Minibinder substitutions against vacuolar protein sorting-associated protein 2-like protein 1

The target is vacuolar protein sorting-associated protein 2-like protein 1, from Mesangiospermae.

Target sequence: MSFLFGQKKSPAELLRENKRMLDKSIREIERERQGLQNQEKKLIAEIKKTAKQGQMGAVKVMAKDLIRTRHQITKFYALKSQLQGVSLRIQTLKSTQAMGEAMKGVTKAMGQMNRQMKPTSFAEDYARV

Starting binder: PSRRIRFLKRLLFLLFLKLLVEGEYNLDLLREIFKDSKEAKEAKKLIKKADKVMKKLKKDPEYKKARKAFVNNGDEKGFAKGVKMFQSWMQ

Every structure and every change in binding described here is predicted, and none is measured.

The p.Leu14Ile mutant is, by the model, about as likely to bind as the starting design. Like leucine, isoleucine in the binder's first helix rests against target Leu22 and Leu83, and it also reaches Val86 and Met110. Either shape seems to suit this hydrophobic patch, and the starting design remains the running best.

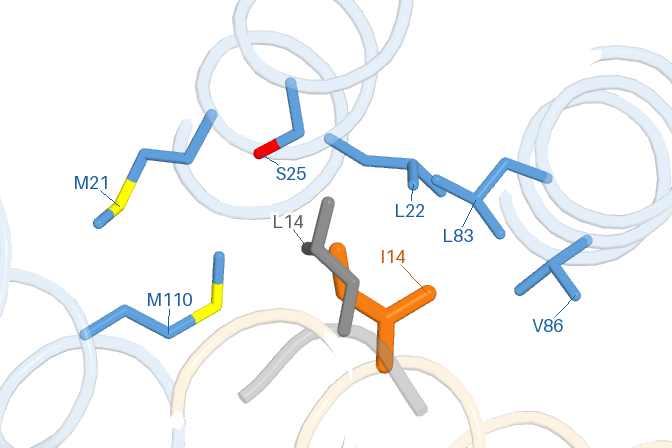
The p.Leu14Ile site near target Leu22, Leu83, Val86 and Met110, with the old side chain gray, the new one orange and target residues blue. Here and below, any dashes link polar atoms that lie close in one sampled model; only those that persist from model to model count as bonds in the text.

With p.Arg10Lys, the model finds binding more likely. Arginine in the first helix lies against target Ser25 and forms a salt bridge with Glu28. Lysine keeps the bridge and trades Ser25 for packing on target Met113 and a hydrogen bond to Asn114. Binder Phe13, Leu17 and Val21 also gain hydrophobic contacts, so the benefit may come from a closer fit along the helix. This mutant becomes the running best.

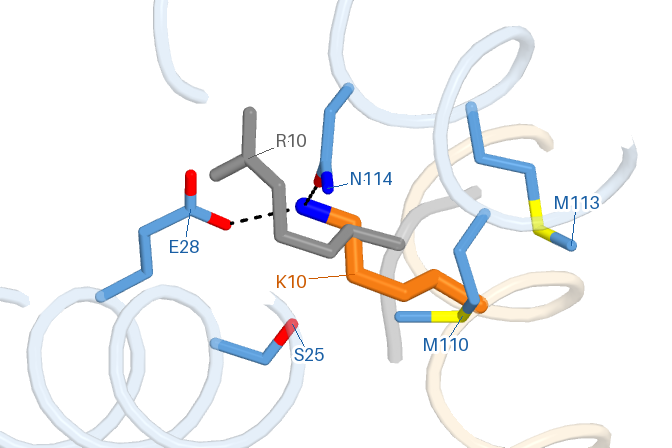
The p.Arg10Lys site with target Ser25, Glu28, Met113 and Asn114.

The p.Phe79Asn substitution lowers the predicted chance of binding and is dropped. Phenylalanine in the fifth helix packs against target Met99 and Met103, whereas asparagine finds no stable partner, and the binder shifts on the target. A small polar amide is probably a poor replacement for a ring among methionines.

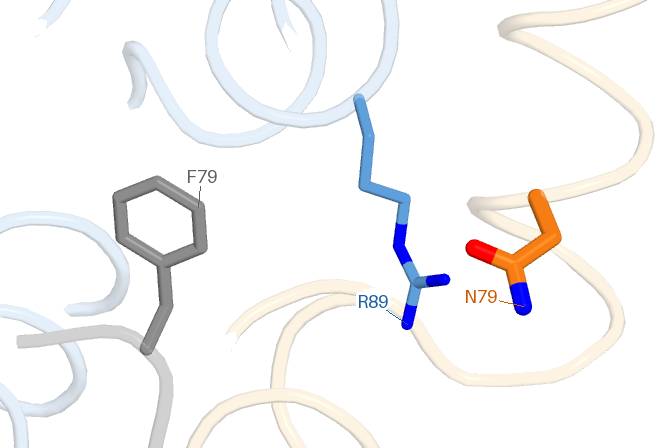
The p.Phe79Asn site near target Arg89, with the old binder laid onto the new pose.

Binding is about equally likely after p.Gly74Lys, according to the model. This loop glycine only grazes target Lys94, and lysine makes no lasting contact. The new side chain appears to contribute little, and the running best stands.

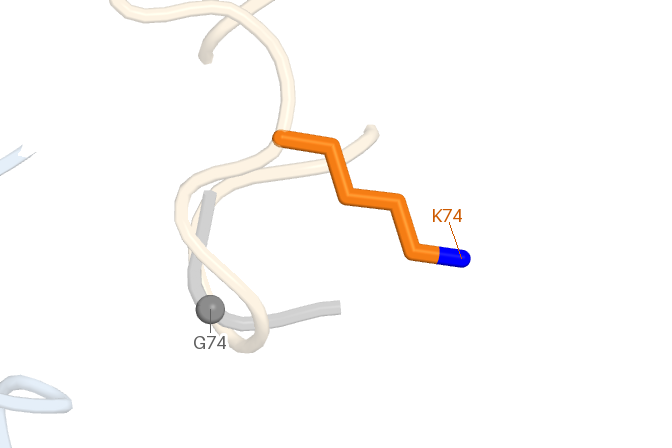
The p.Gly74Lys site, with the old binder laid onto the new pose and no target residue close enough to draw.

For p.Phe13Val, the prediction is essentially unchanged. Phenylalanine in the first helix spans target Val106, Ala109, Met110 and Met113, while valine holds only the methionines. A smaller hydrophobic group seems sufficient, but it is not carried forward.

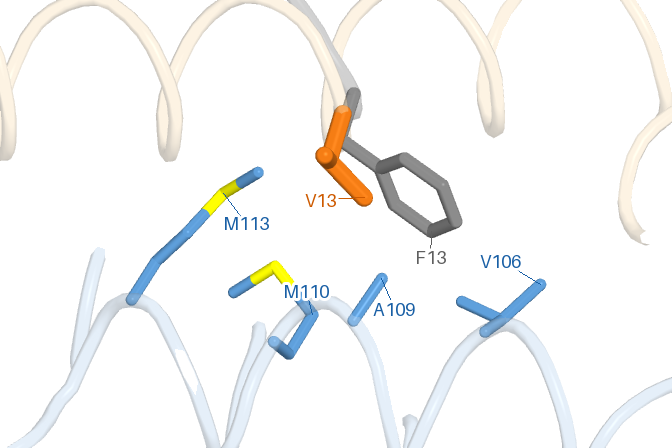
The p.Phe13Val site with target Val106, Ala109, Met110 and Met113.

The model rates p.Val21Thr less likely to bind than the running best. Valine in the first helix packs on target Val86 and Arg89. Threonine keeps only Arg89, and binder Leu17 loses target Val106. The two side chains are similar in shape, which suggests that the cost comes from putting a hydroxyl where a methyl suits the surface. Valine stays.

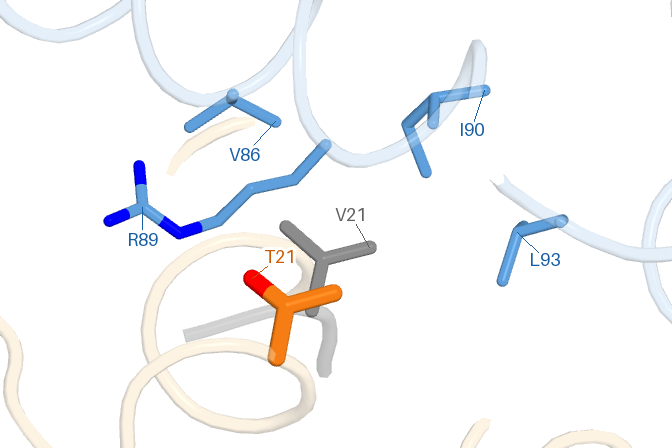
The p.Val21Thr site with target Val86, Arg89, Ile90 and Leu93.

The p.Lys10Asp mutant has about the same modelled chance of binding as the running best. Aspartate gives up lysine's salt bridge to target Glu28 and its contacts with Met113 and Asn114, settling against Met21 with its negative charge near Glu28. The binder shifts, and its Phe13 gains target Asn18 and Met21. The new pose may offset the repulsion, so the bridge does not look indispensable. Lysine is retained.

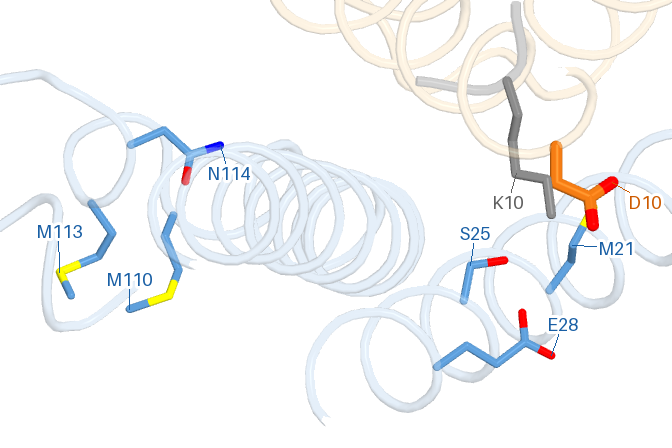
The p.Lys10Asp site with target Met21, Glu28, Met113 and Asn114.

Another charge reversal, p.Glu76Lys, leaves predicted binding about where it was. Glutamate in the fifth helix lies against target Met99, and lysine lies against Ala98 and Glu101 instead. Neither forms a salt bridge, which may be why the sign of the charge matters little. The running best is unchanged.

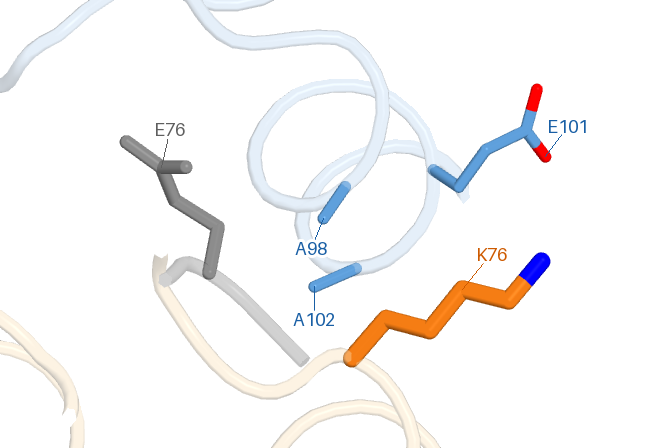
The p.Glu76Lys site with target Ala98, Glu101 and Ala102, the old binder laid onto the new pose.

By the model, p.Gly74Trp makes binding less likely, and it is set aside. Where the loop glycine hardly meets the target, tryptophan packs on target Leu93 and Met99. These added contacts do not explain the decline. Since lysine is tolerated here, the bulky, rigid ring is a likelier cause than the loss of glycine itself.

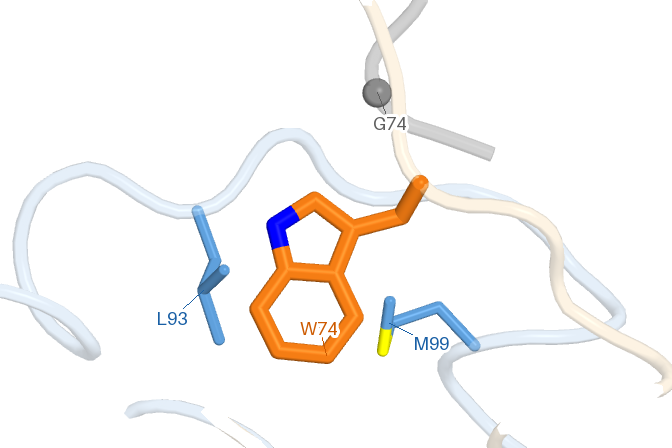
The p.Gly74Trp site with target Leu93 and Met99, the old binder laid onto the new pose.

The p.Arg3Pro mutant is computed to be neither more nor less likely to bind. Arginine at the start of the first helix packs on target Lys118 and hydrogen-bonds to the backbone of Pro119, while proline merely brushes both. These contacts appear dispensable, and proline is often tolerated in a helix's first turn. The running best keeps arginine.

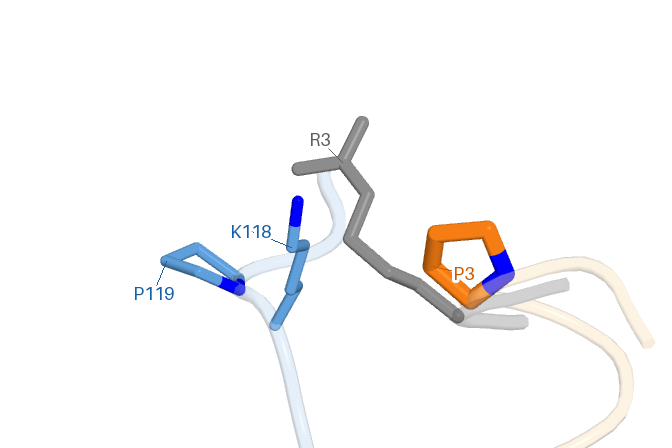
The p.Arg3Pro site with target Lys118 and Pro119.

The model sees no real difference with p.Phe13Leu, which is not adopted. Leucine preserves the ring's packing on target Val106, Ala109, Met110 and Met113. Together with the valine mutant, this suggests that the position needs no aromatic side chain.

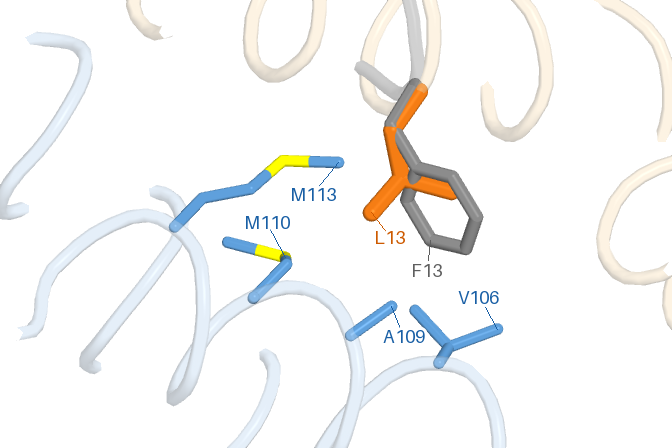
The p.Phe13Leu site with target Val106, Ala109, Met110 and Met113.

After p.Leu17Ala, binding is less likely in the model. Leucine in the first helix packs on target Val106, but alanine only skims Val86. Neighbouring binder Phe13 also loses target Val106 and Met110. In this pose, leucine's bulk probably helps hold a hydrophobic cluster together, and the running best keeps it.

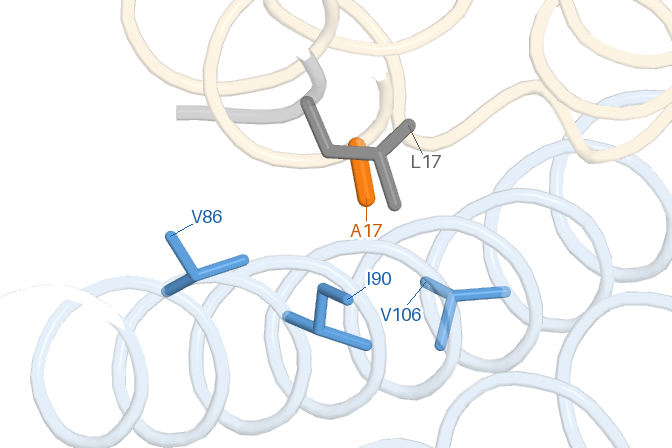
The p.Leu17Ala site with target Val86, Ile90 and Val106.

The predicted chance of binding holds steady with p.Gln87Gly. Glutamine in the fifth helix packs on target Gly105 and hydrogen-bonds to its backbone, whereas glycine makes only glancing contact there and with Val106 and Ala109. The hydrogen bond seems to count for little, though contacts also rearrange along the binder's first helix. The substitution is not kept.

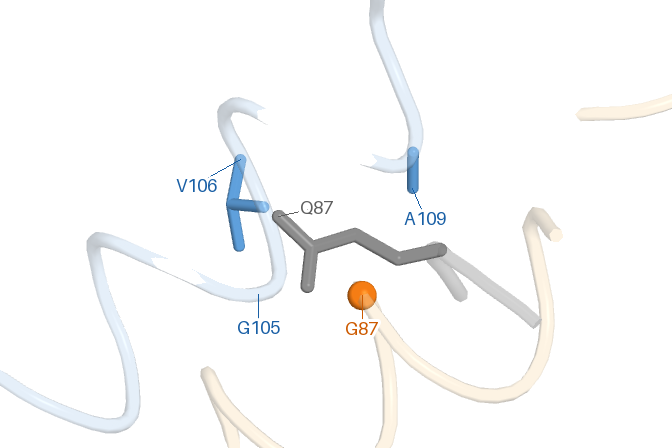
The p.Gln87Gly site with target Gly105, Val106 and Ala109.

The p.Leu29Asp mutant is more likely to bind, by the model. Leucine in the second helix packs on target Lys75, Ala78 and Leu79. Aspartate still lies against Lys75, now with a salt bridge, and hydrogen-bonds to target Gln82. The binder shifts: its Leu15 picks up target Leu79, its Phe13 meets Asn18 and Met21, and its Arg3 and Arg4 lose contacts near the target's C-terminus. The carboxylate plausibly suits the polar rim of this patch while another leucine covers the hydrophobic part. This mutant becomes the running best, carrying p.Arg10Lys with it.

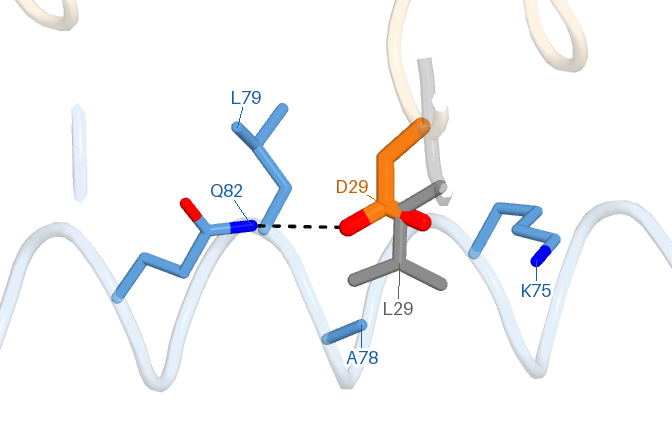
The p.Leu29Asp site with target Lys75, Ala78, Leu79 and Gln82.

Against that new running best, p.Leu17Asn leaves the modelled likelihood of binding about level. In the shifted pose, leucine has only slight contact with target Asn18 and Val86, and asparagine hydrogen-bonds to Asn18. The contrast with alanine may reflect the pose, since leucine now has little packing to lose. Asparagine is not carried forward.

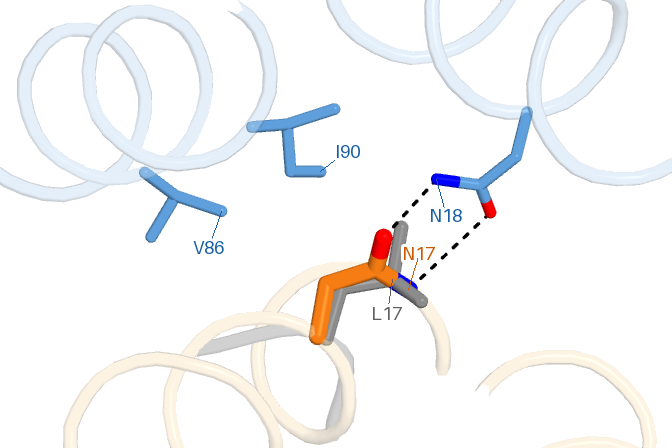
The p.Leu17Asn site with target Asn18, Val86 and Ile90.

With p.Ile33Asn, the model makes binding far less likely. Isoleucine in the second helix packs against target Lys75 and Phe76, while asparagine scarcely reaches Lys75. Binder Phe7, Leu15 and Lys18 also lose their respective contacts with target Glu28, Leu79 and Gln82. Isoleucine probably acts as a hydrophobic anchor that steadies the first helix as well, and it stays.

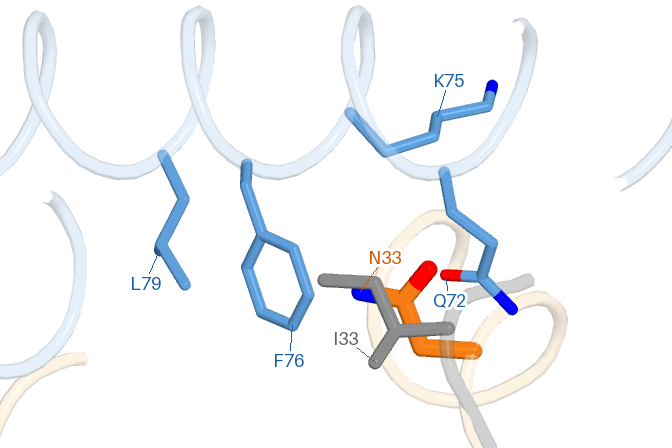
The p.Ile33Asn site with target Gln72, Lys75, Phe76 and Leu79.

The p.Phe7Asn substitution brings no appreciable change in predicted binding and is not kept. Phenylalanine in the first helix packs on target Glu28, Glu32 and Phe76, and asparagine holds no consistent contact. The contacts do not explain this tolerance, although a ring lying partly against glutamates may contribute little.

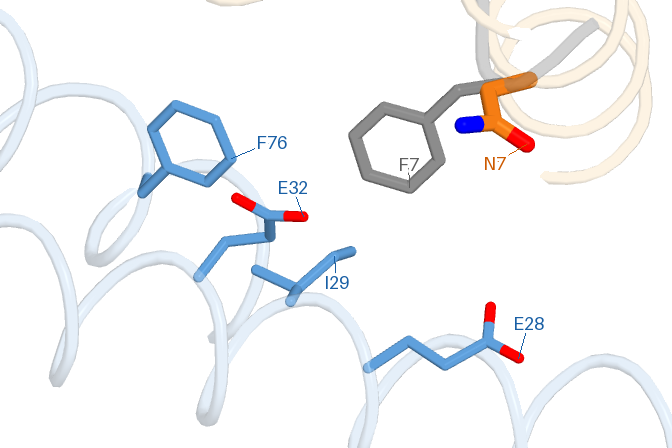
The p.Phe7Asn site with target Glu28, Ile29, Glu32 and Phe76.

The best design overall combines p.Arg10Lys and p.Leu29Asp. By the model, it is far more likely to bind than the starting design, and its interface is predicted with confidence.

Final binder: PSRRIRFLKKLLFLLFLKLLVEGEYNLDDLREIFKDSKEAKEAKKLIKKADKVMKKLKKDPEYKKARKAFVNNGDEKGFAKGVKMFQSWMQ

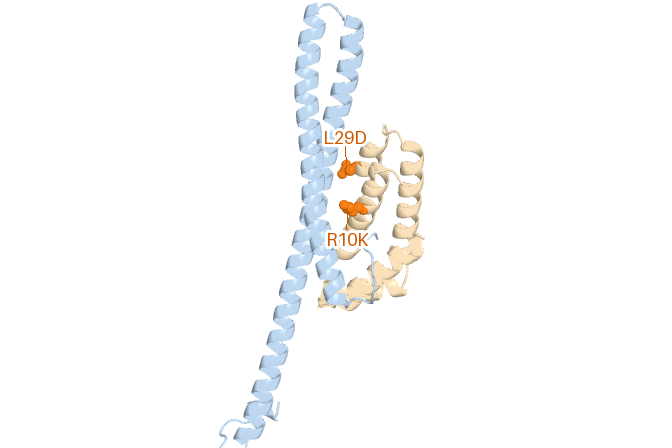
The final complex, with the target pale blue, the binder pale orange and the side chains that differ from the start as orange spheres.

The predictions favor hydrophobic packing on the target's helices, with polar partners at the edges. The clearest need is a hydrophobic side chain such as isoleucine at binder position 33, against target Lys75 and Phe76. Beside it, they favor aspartate at 29, paired with target Lys75 and Gln82. Lysine at 10, facing target Glu28, does better than arginine, although aspartate is tolerated too. Binder Leu11, Leu15 and Leu30 cover target Leu79 but are untested, and leucine or isoleucine at 14 serves target Leu22 and Leu83.

The predictions also favor valine at binder position 21, against target Val86 and Arg89, and phenylalanine at 79, which ends up on target Leu14, Leu15 and Asn18. Both preferences come from before the pose shifted with p.Leu29Asp, as does the tolerance at binder positions 3, 13, 76 and 87. Positions 7 and 17 accept asparagine in the final pose. The substitutions to avoid are small polar residues at 21, 33 and 79, tryptophan at 74, and alanine at 17 in a pose where leucine packs on the target.